# Exploring a nanobody interface with a Nocardia DUF6968 protein

The target was a DUF6968 domain-containing protein from Nocardia, possibly represented here by just one domain. Its binding site spanned helices, strands and loops, including the N-terminal segment, and mixed hydrophobic patches with charged side chains.

Target sequence: MTSIDLNDYGEFGDPIATRELISGETGGPVVVDIGAPRPHPAGWVCPYRITGIGSEPITRGVPGVDSMQALQDAVLIVGDVLASTGHPVTFHGGEPGLRRLSDR

Starting nanobody sequence: QVQLVESGGGLVQAGGSLRLSCAASGRILSIYRMGWFRQAPGKEREFVAVVRWSGGSTDYAHSVKGRFTISRDNAKNTVYLQMNSLKPEDTAVYYCAVLILDEDFRFHLYWGQGTQVTVSS

The predicted pose of the binder on its target:
């Protein structure tokens, strides 16, 4: 049995998608960035980054069999990660608008 | 730490059936996907089948649709691959692949050691 380090995707690069949320605790920004999917020993990896919760960004890679699957799962998994932190966030005064893998 | 236990491979005549199993255990906060890949001698590893843990949606390689069925047992963190109407071209080492989220919110992709499936004519 072996494991693959999904965080060895190199540089995050310029995000291909971004959503800026507002923290209900601090009133400051909580930024969700999706990086470009890229080839990886796991097939493809799509990185995401969440900044503004805690002192350090949350940055992880999400694998897929192709770039589309990696991207789709990265967007859904960010929703699950945000929900699991328990940190309240809003988007333009309303719901954050991020679906979760658990909603499917 | 996560452990994968694969079983169910072997030698079978064309037209026969086998059922592969893969059980995951250890430090697991959530399982997101479990699936199977295979690698024949001299070929690259190829996707076979996957099941998402939430919602249970499945996907298959074209070459196995209608013959192979992936299923899961959520209580046992186990995925199965039922392989029917086996053909000699299905001969390969079959690898379980498991995507998990750990308690530090890190994703890990684990591969099994593989199980040999040999289909004779």
């Amino acid at each position: 049995m072996t494991s693959i380090d999904l965080n060895d995707y190199g540089e995050f690069g310029d995000p291909i998608a971004t959503r800026e949320l507002i923290s209900g605790e601090t009133g400051g920004p909580v930024v969700v960035d999706i990086g470009a999917p890229r080839p990886h020993p796991a097939g493809w990896v799509c990185p995401y980054r969440i900044t503004g919760i805690g002192s350090e960004p949350i940055t992880r890679g999400v694998p897929g069999v192709d770039s589309m699957q990696a991207l789709q799962d990265a967007v859904l998994i960010v929703g699950d990660v945000l929900a699991s932190t328990g940190h309240p966030v809003t988007f333009h005064g309303g719901e954050p608008g991020l679906r979760r893998l658990s909603d499917r | 730490q996560v452990q994968l236990v694969e079983s169910g491979g072997g030698l079978v005549q064309a037209g026969g059936s086998l059922r592969l199993s893969c059980a995951a255990s250890g430090r697991i906060l959530s399982i997101y996907r479990m699936g199977w890949f295979r690698q024949a001698p001299g070929k690259e590893r190829e996707f076979v089948a996957v099941v998402r843990w939430s919602g249970g949606s499945t996907d298959y390689a074209h070459s196995v649709k209608g013959r192979f069925t992936i299923s899961r047992d959520n209580a046992k963190n186990t995925v199965y691959l039922q392989m029917n109407s086996l053909k000699p071209e299905d001969t390969a080492v079959y690898y379980c692949a498991v995507l998990i989220l750990d308690e530090d919110f890190r994703f890990h992709l684990y591969w099994g050691q593989g199980t040999q499936v040999t289909v004779s004519s």

Every structure and binding outcome here came from computation, not experiment. Residues are numbered sequentially along each chain, without an antibody numbering scheme.

In the starting model, the nanobody's third binding loop, CDR3, supplied much of the hydrophobic contact, reaching from the target's N-terminus across a strand to a helix. From the other binding loops, binder Arg33 and Arg52 formed salt bridges with target Asp73, while framework residues Phe47 and Trp111 rested on target Val65 and Ile4, respectively. Each variant was built from and compared with the template, meaning the best design up to that point.

## 1. D104S+Y110V

Scoring of D104S+Y110V against the target placed it below the template in predicted binding. Binder Asp104 had hydrogen-bonded through its backbone to target Arg60, and binder Tyr110 had rested against target Met1. The variant could not be placed reliably, so its contacts were unknown. Serine retains the backbone groups, but losing either the negative charge near Arg60 or the aromatic ring at 110 may have mattered.

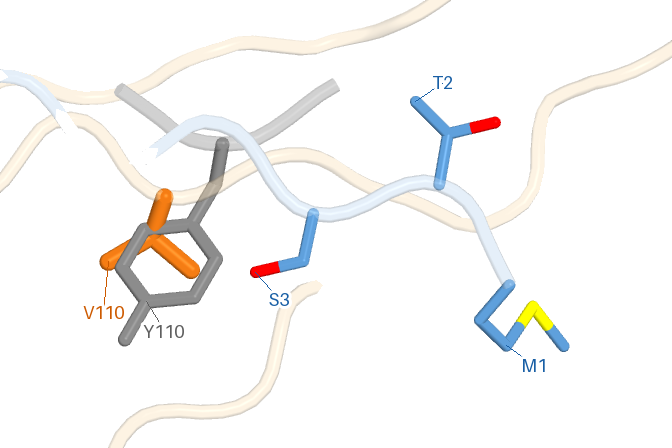
Y110V beside target Met1, Thr2 and Ser3, with the old side chain in gray, the new one in orange and target residues in blue. These views use one predicted model apiece and draw its polar contacts as dashes; only those that persist from model to model count as bonds in the text.

## 2. H108K

Owing to H108K, the modelled complex weakened. Binder His108 had made no consistent contact with the target, and the lysine variant had no dependable binding geometry. The contacts therefore did not explain this loss.

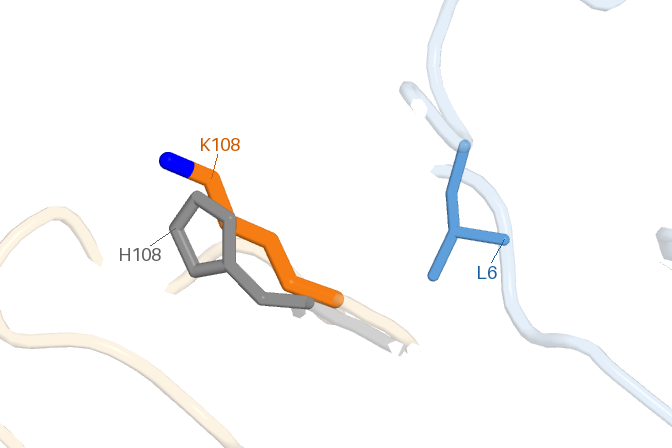
H108K near target Leu6, with the variant superimposed on the template's pose.

## 3. F105G

Introduced into this binder, F105G was a predicted setback for binding. Binder Phe105 had leaned on Ser84 in a target helix, and with glycine the binder's position became uncertain. Removing the ring probably cost packing surface and may also have made CDR3 more flexible.

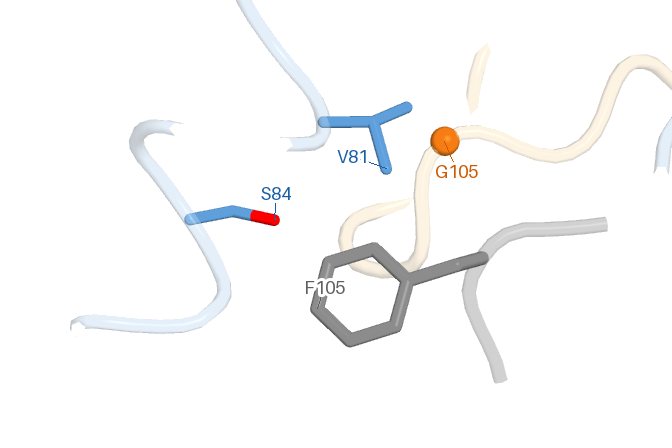
F105G beside target Val81 and Ser84.

## 4. L99R

The complex bearing L99R was predicted to be looser than the template's. Binder Leu99 had sat against target Pro63, whereas no trustworthy arrangement emerged for arginine. A proline ring offers nonpolar surface and cannot compensate a charge, which likely made it a poor neighbor for this long, cationic side chain.

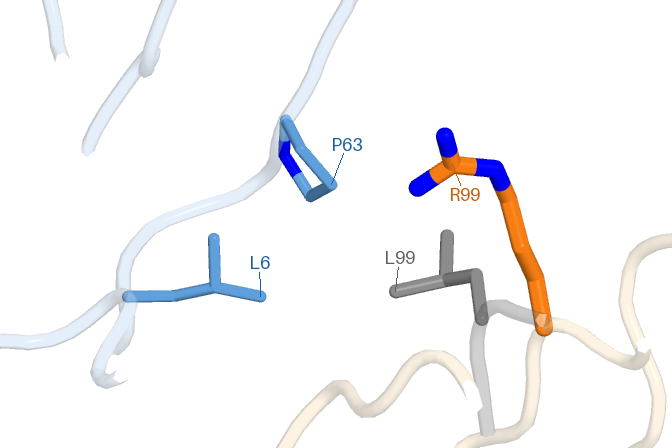
L99R with target Leu6 and Pro63.

## 5. L99P+F107G

The prediction flagged L99P+F107G as a possible affinity loss. Binder Leu99 had touched target Pro63, and binder Phe107 had nestled among target Leu6, Val62 and Ile77. The variant's contacts could not be established. Glycine may have left that hydrophobic patch uncovered, and proline may have distorted the base of the loop, but their effects were not separable.

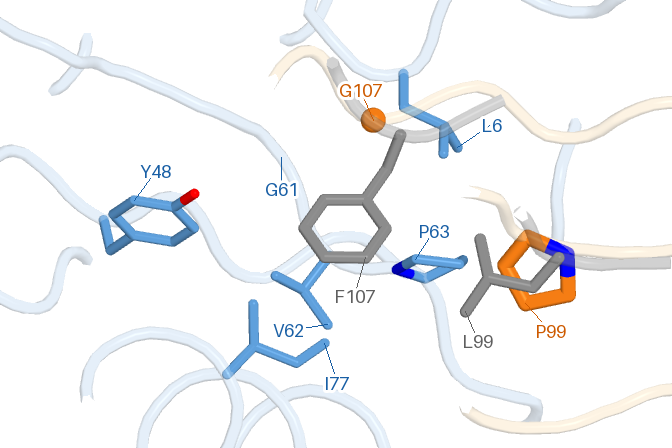
L99P+F107G among target Leu6, Tyr48, Gly61, Val62, Pro63 and Ile77.

## 6. L99V+F107T

Scoring put L99V+F107T below the template in expected affinity. Both mutations shrank binder side chains, one facing target Pro63 and the other facing target Leu6, Val62 and Ile77, and no clear binding mode emerged. Small, polar threonine seemed a poor substitute for a phenyl ring in such surroundings, although this pair alone could not assign the blame.

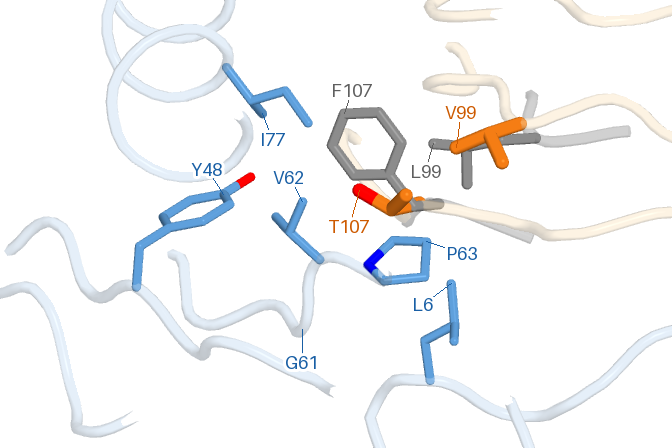
L99V+F107T among target Leu6, Tyr48, Gly61, Val62, Pro63 and Ile77.

## 7. L109I

With L109I, the computed complex weakened. Binder Leu109 had fitted against target loop residues Ile4 and Ala42, while the isoleucine variant's placement was unresolved. These side chains are alike in size and hydrophobicity, so the result suggested a shape preference: isoleucine branches closer to the backbone.

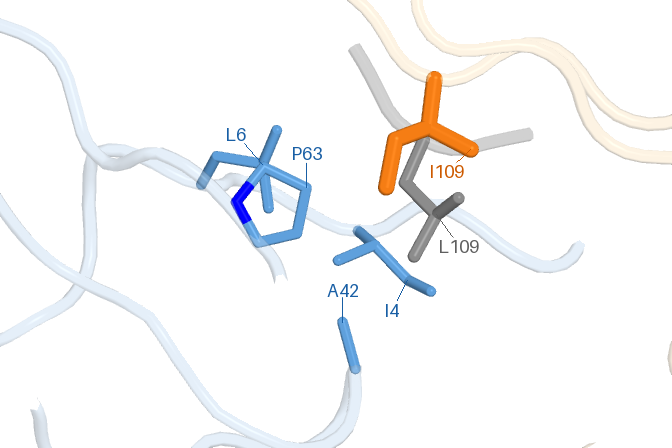
L109I with target Ile4, Leu6, Ala42 and Pro63.

## 8. F107Y

In this binder, F107Y was a setback for predicted binding. It added only a hydroxyl to the ring that had contacted target Leu6, Val62 and Ile77, yet the complex could not be modelled with confidence. The hydroxyl may have lacked room or a hydrogen-bond partner in that nonpolar patch.

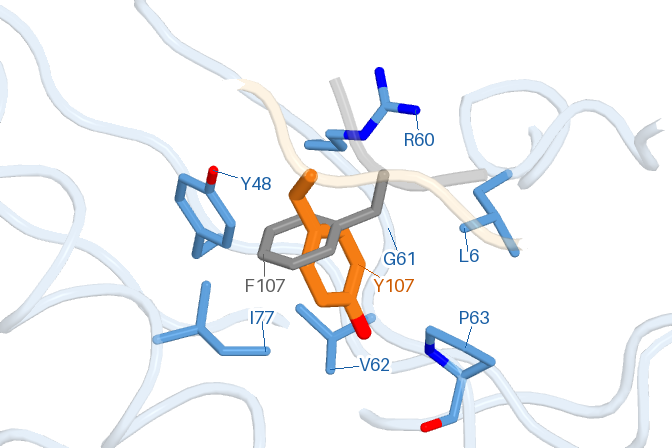
F107Y among target Leu6, Tyr48, Arg60, Gly61, Val62, Pro63 and Ile77.

## 9. F107M+Y110H

The binder bearing F107M+Y110H was expected to form a looser complex than the template. The mutations replaced the phenyl ring against target Leu6, Val62 and Ile77 and the tyrosine against target Met1, leaving no reliable picture of the new contacts. Flexible methionine may have filled the patch less well than a rigid ring, though histidine could also have contributed.

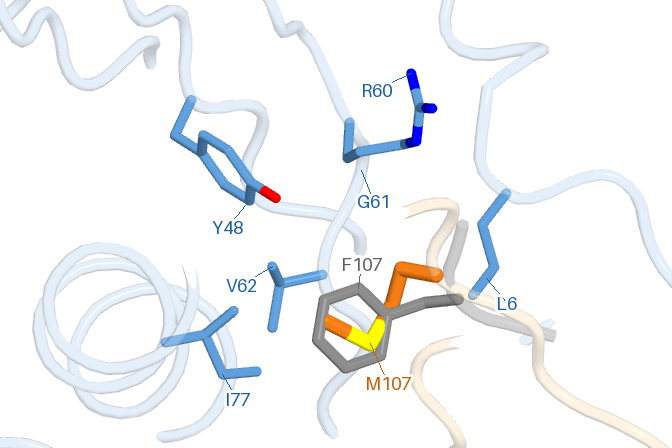
F107M among target Leu6, Tyr48, Arg60, Gly61, Val62 and Ile77.

## 10. Y32L+L109V

Modelling flagged Y32L+L109V for a possible loss of affinity. Binder Tyr32, in CDR1, had lain against target Ile77 and Leu101, and binder Leu109 against target Ile4 and Ala42. The variant's orientation was uncertain. Both replacements were hydrophobic but shorter, so either might have fallen short of its partners.

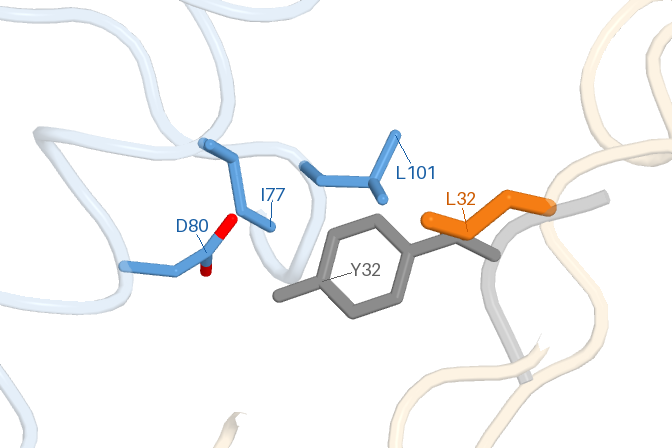
Y32L near target Ile77, Asp80 and Leu101.

## 11. L99I+F105Y

Scoring of L99I+F105Y placed it above the template in predicted binding. Binder Ile99 kept leucine's contact with target Pro63. Where binder Phe105 had met only target Ser84, Tyr105 lay along target Ile77, Asp80, Val81 and Ser84. Elsewhere, binder Arg33 gained contact with target Gly64 but lost its salt bridge to target Asp73.

A ring with a polar tip plausibly suited this helix face, which mixed hydrophobic and polar residues, although neither mutation was tested alone. Both were carried into the new template.

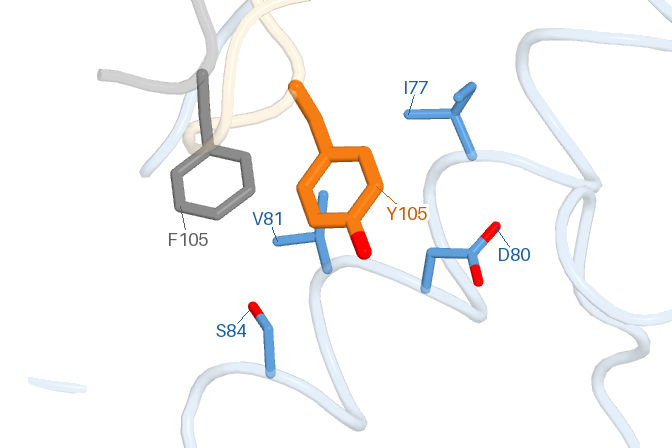
F105Y against target Ile77, Asp80, Val81 and Ser84, with the previous binder superimposed on the new pose.

## 12. D104E+Y105T

Owing to D104E+Y105T, the modelled complex weakened greatly. Binder Asp104 had made its backbone hydrogen bond to target Arg60, and binder Tyr105 had covered the target helix from Ile77 to Ser84. No credible placement was found for the variant. Glutamate preserved the charge while threonine gave up the ring, making position 105 the likelier, though unproven, cause.

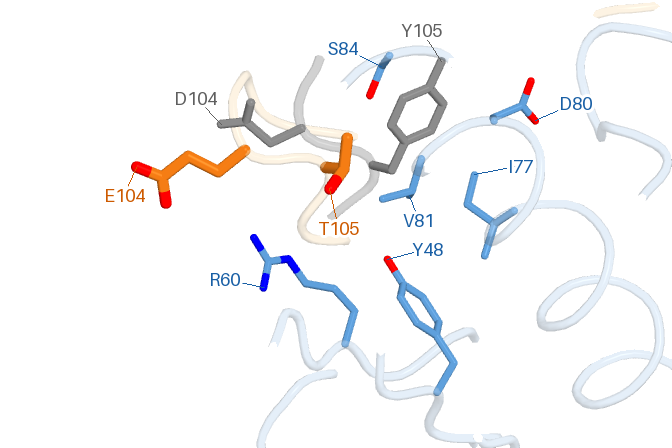
D104E+Y105T with target Tyr48, Arg60, Ile77, Asp80, Val81 and Ser84.

## 13. I100L+H108T

Introduced into the template, I100L+H108T was a predicted improvement for binding. Binder position 100 made no persistent target contact before or after. Binder His108 had grazed target Leu6 in this template, and Thr108 lightly brushed target Ser3, Ile4 and Leu6.

The clearer changes lay elsewhere. Binder Phe107 gained a main-chain hydrogen bond with target Leu6, and binder Arg33 recovered its salt bridge to target Asp73 while shifting its packing from target Gly64 to Gln69. Binder Arg52 no longer sat near the like-charged target Arg104, although binder Trp111 lost its packing against target Ile4. The benefit may thus have come indirectly, through how the loop settled. Both mutations were kept.

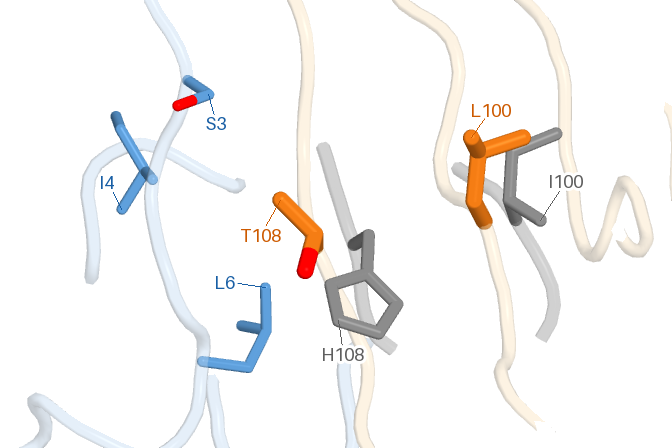
I100L+H108T with target Ser3, Ile4 and Leu6.

## 14. Y105E

The complex bearing Y105E was predicted to be far looser than the template's. Binder Tyr105 had pressed against target Ile77, Asp80 and Val81, whereas the glutamate variant had no well-defined fit. Glutamate removed the aromatic surface and may also have been repelled by Asp80. Together with the glycine and threonine variants, this pointed to a preference for a ring here.

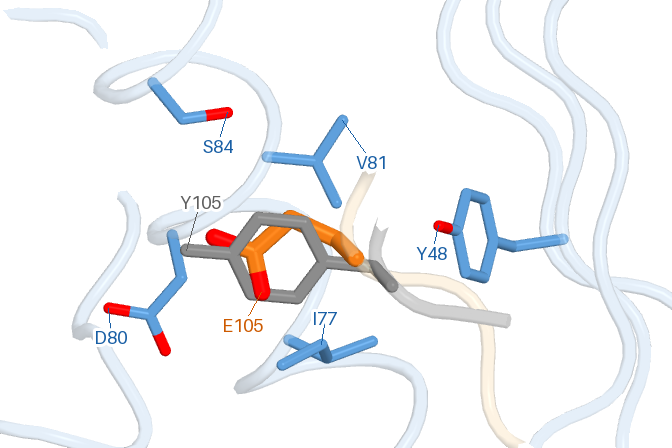
Y105E beside target Tyr48, Ile77, Asp80, Val81 and Ser84.

## 15. I99V

The prediction flagged I99V as a possible affinity gain. Binder Val99 still touched target Pro63, while other contacts rearranged. Binder Tyr32 left target Pro63 and gained packing against target Asp73, and the binder's own Leu101 reached target Ile77. Binder Leu109 picked up target Leu6 as binder Phe107 lost both its packing and its main-chain hydrogen bond there.

The smaller side chain may have let its neighbors settle more favorably, and it joined the template. The result also implicated threonine in the earlier L99V+F107T loss, although the surrounding sequence differed.

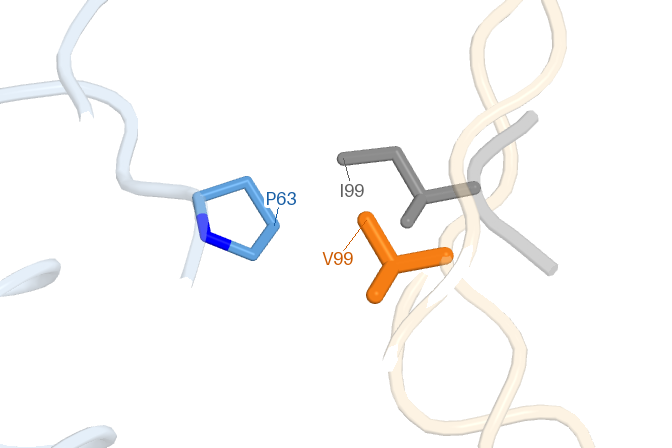
I99V beside target Pro63.

## 16. L29S+R33F

Scoring placed L29S+R33F below the template in predicted affinity. Binder position 29 had no lasting target contact as either residue. Binder Arg33 had hydrogen-bonded to target Gln69 and the Pro63 backbone, packed against Gln69 and paired with Asp73, whereas Phe33 merely rested on Pro63. Binder Val99, Leu101 and Leu109 also lost their packing with target Pro63, Ile77 and Leu6, respectively, though binder Phe107 regained Leu6.

Losing arginine's polar network was the likeliest cause, but an indirect effect of L29S could not be excluded. Neither mutation was kept.

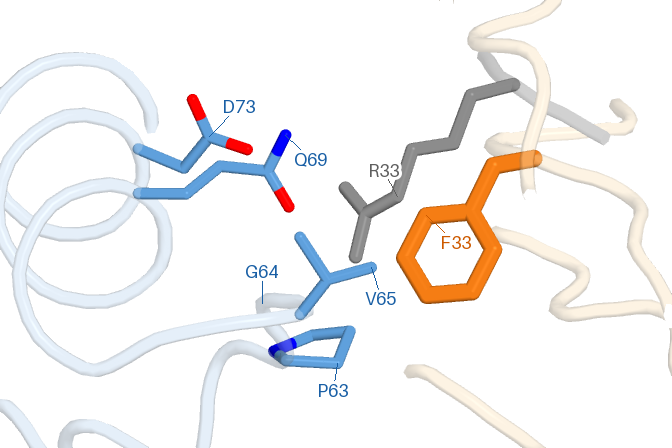
R33F with target Pro63, Gly64, Val65, Gln69 and Asp73.

## The resulting design and what this target wants

The best design was variant 15, which carried L99V+I100L+F105Y+H108T relative to the start. Its predicted binding was far better than the starting nanobody's, and its interface was modelled with moderate confidence.

Final nanobody sequence: QVQLVESGGGLVQAGGSLRLSCAASGRILSIYRMGWFRQAPGKEREFVAVVRWSGGSTDYAHSVKGRFTISRDNAKNTVYLQMNSLKPEDTAVYYCAVVLLDEDYRFTLYWGQGTQVTVSS

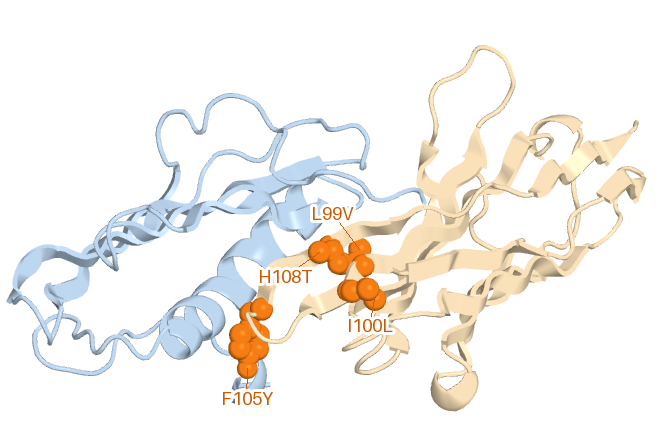
The whole final complex, with the target in pale blue, the binder in pale orange and side chains that differ from the start as orange spheres.

The predictions favored a CDR3 with closely fitted hydrophobic and aromatic side chains. This meant tyrosine at binder position 105 along target Ile77, Asp80, Val81 and Ser84, and phenylalanine at 107 against target Val62, Pro63 and Ile77. Compact valine suited 99, beside target Pro63, and leucine suited 109, against target Ile4, Leu6 and Ala42. Binder Leu100 and Thr108 were favored as a pair.

Polar contacts complemented this packing. Binder Arg33 and Arg52 formed salt bridges with target Asp73, and binder Tyr32 hydrogen-bonded to it, while the backbones of binder Asp104, Leu109 and Trp111 bonded to target Arg60, Ile4 and Thr2, respectively. The individual value of these bonds was not isolated.

The predictions argued most strongly against variants that replaced Tyr105 with a small or acidic residue. They also disfavored positive charge at 99 or 108, isoleucine at 109, and every variant that replaced Phe107 or Arg33. Overall, they favored keeping the rings at 105 and 107 and the positive charges facing target Asp73, while making modest adjustments of size and shape around them.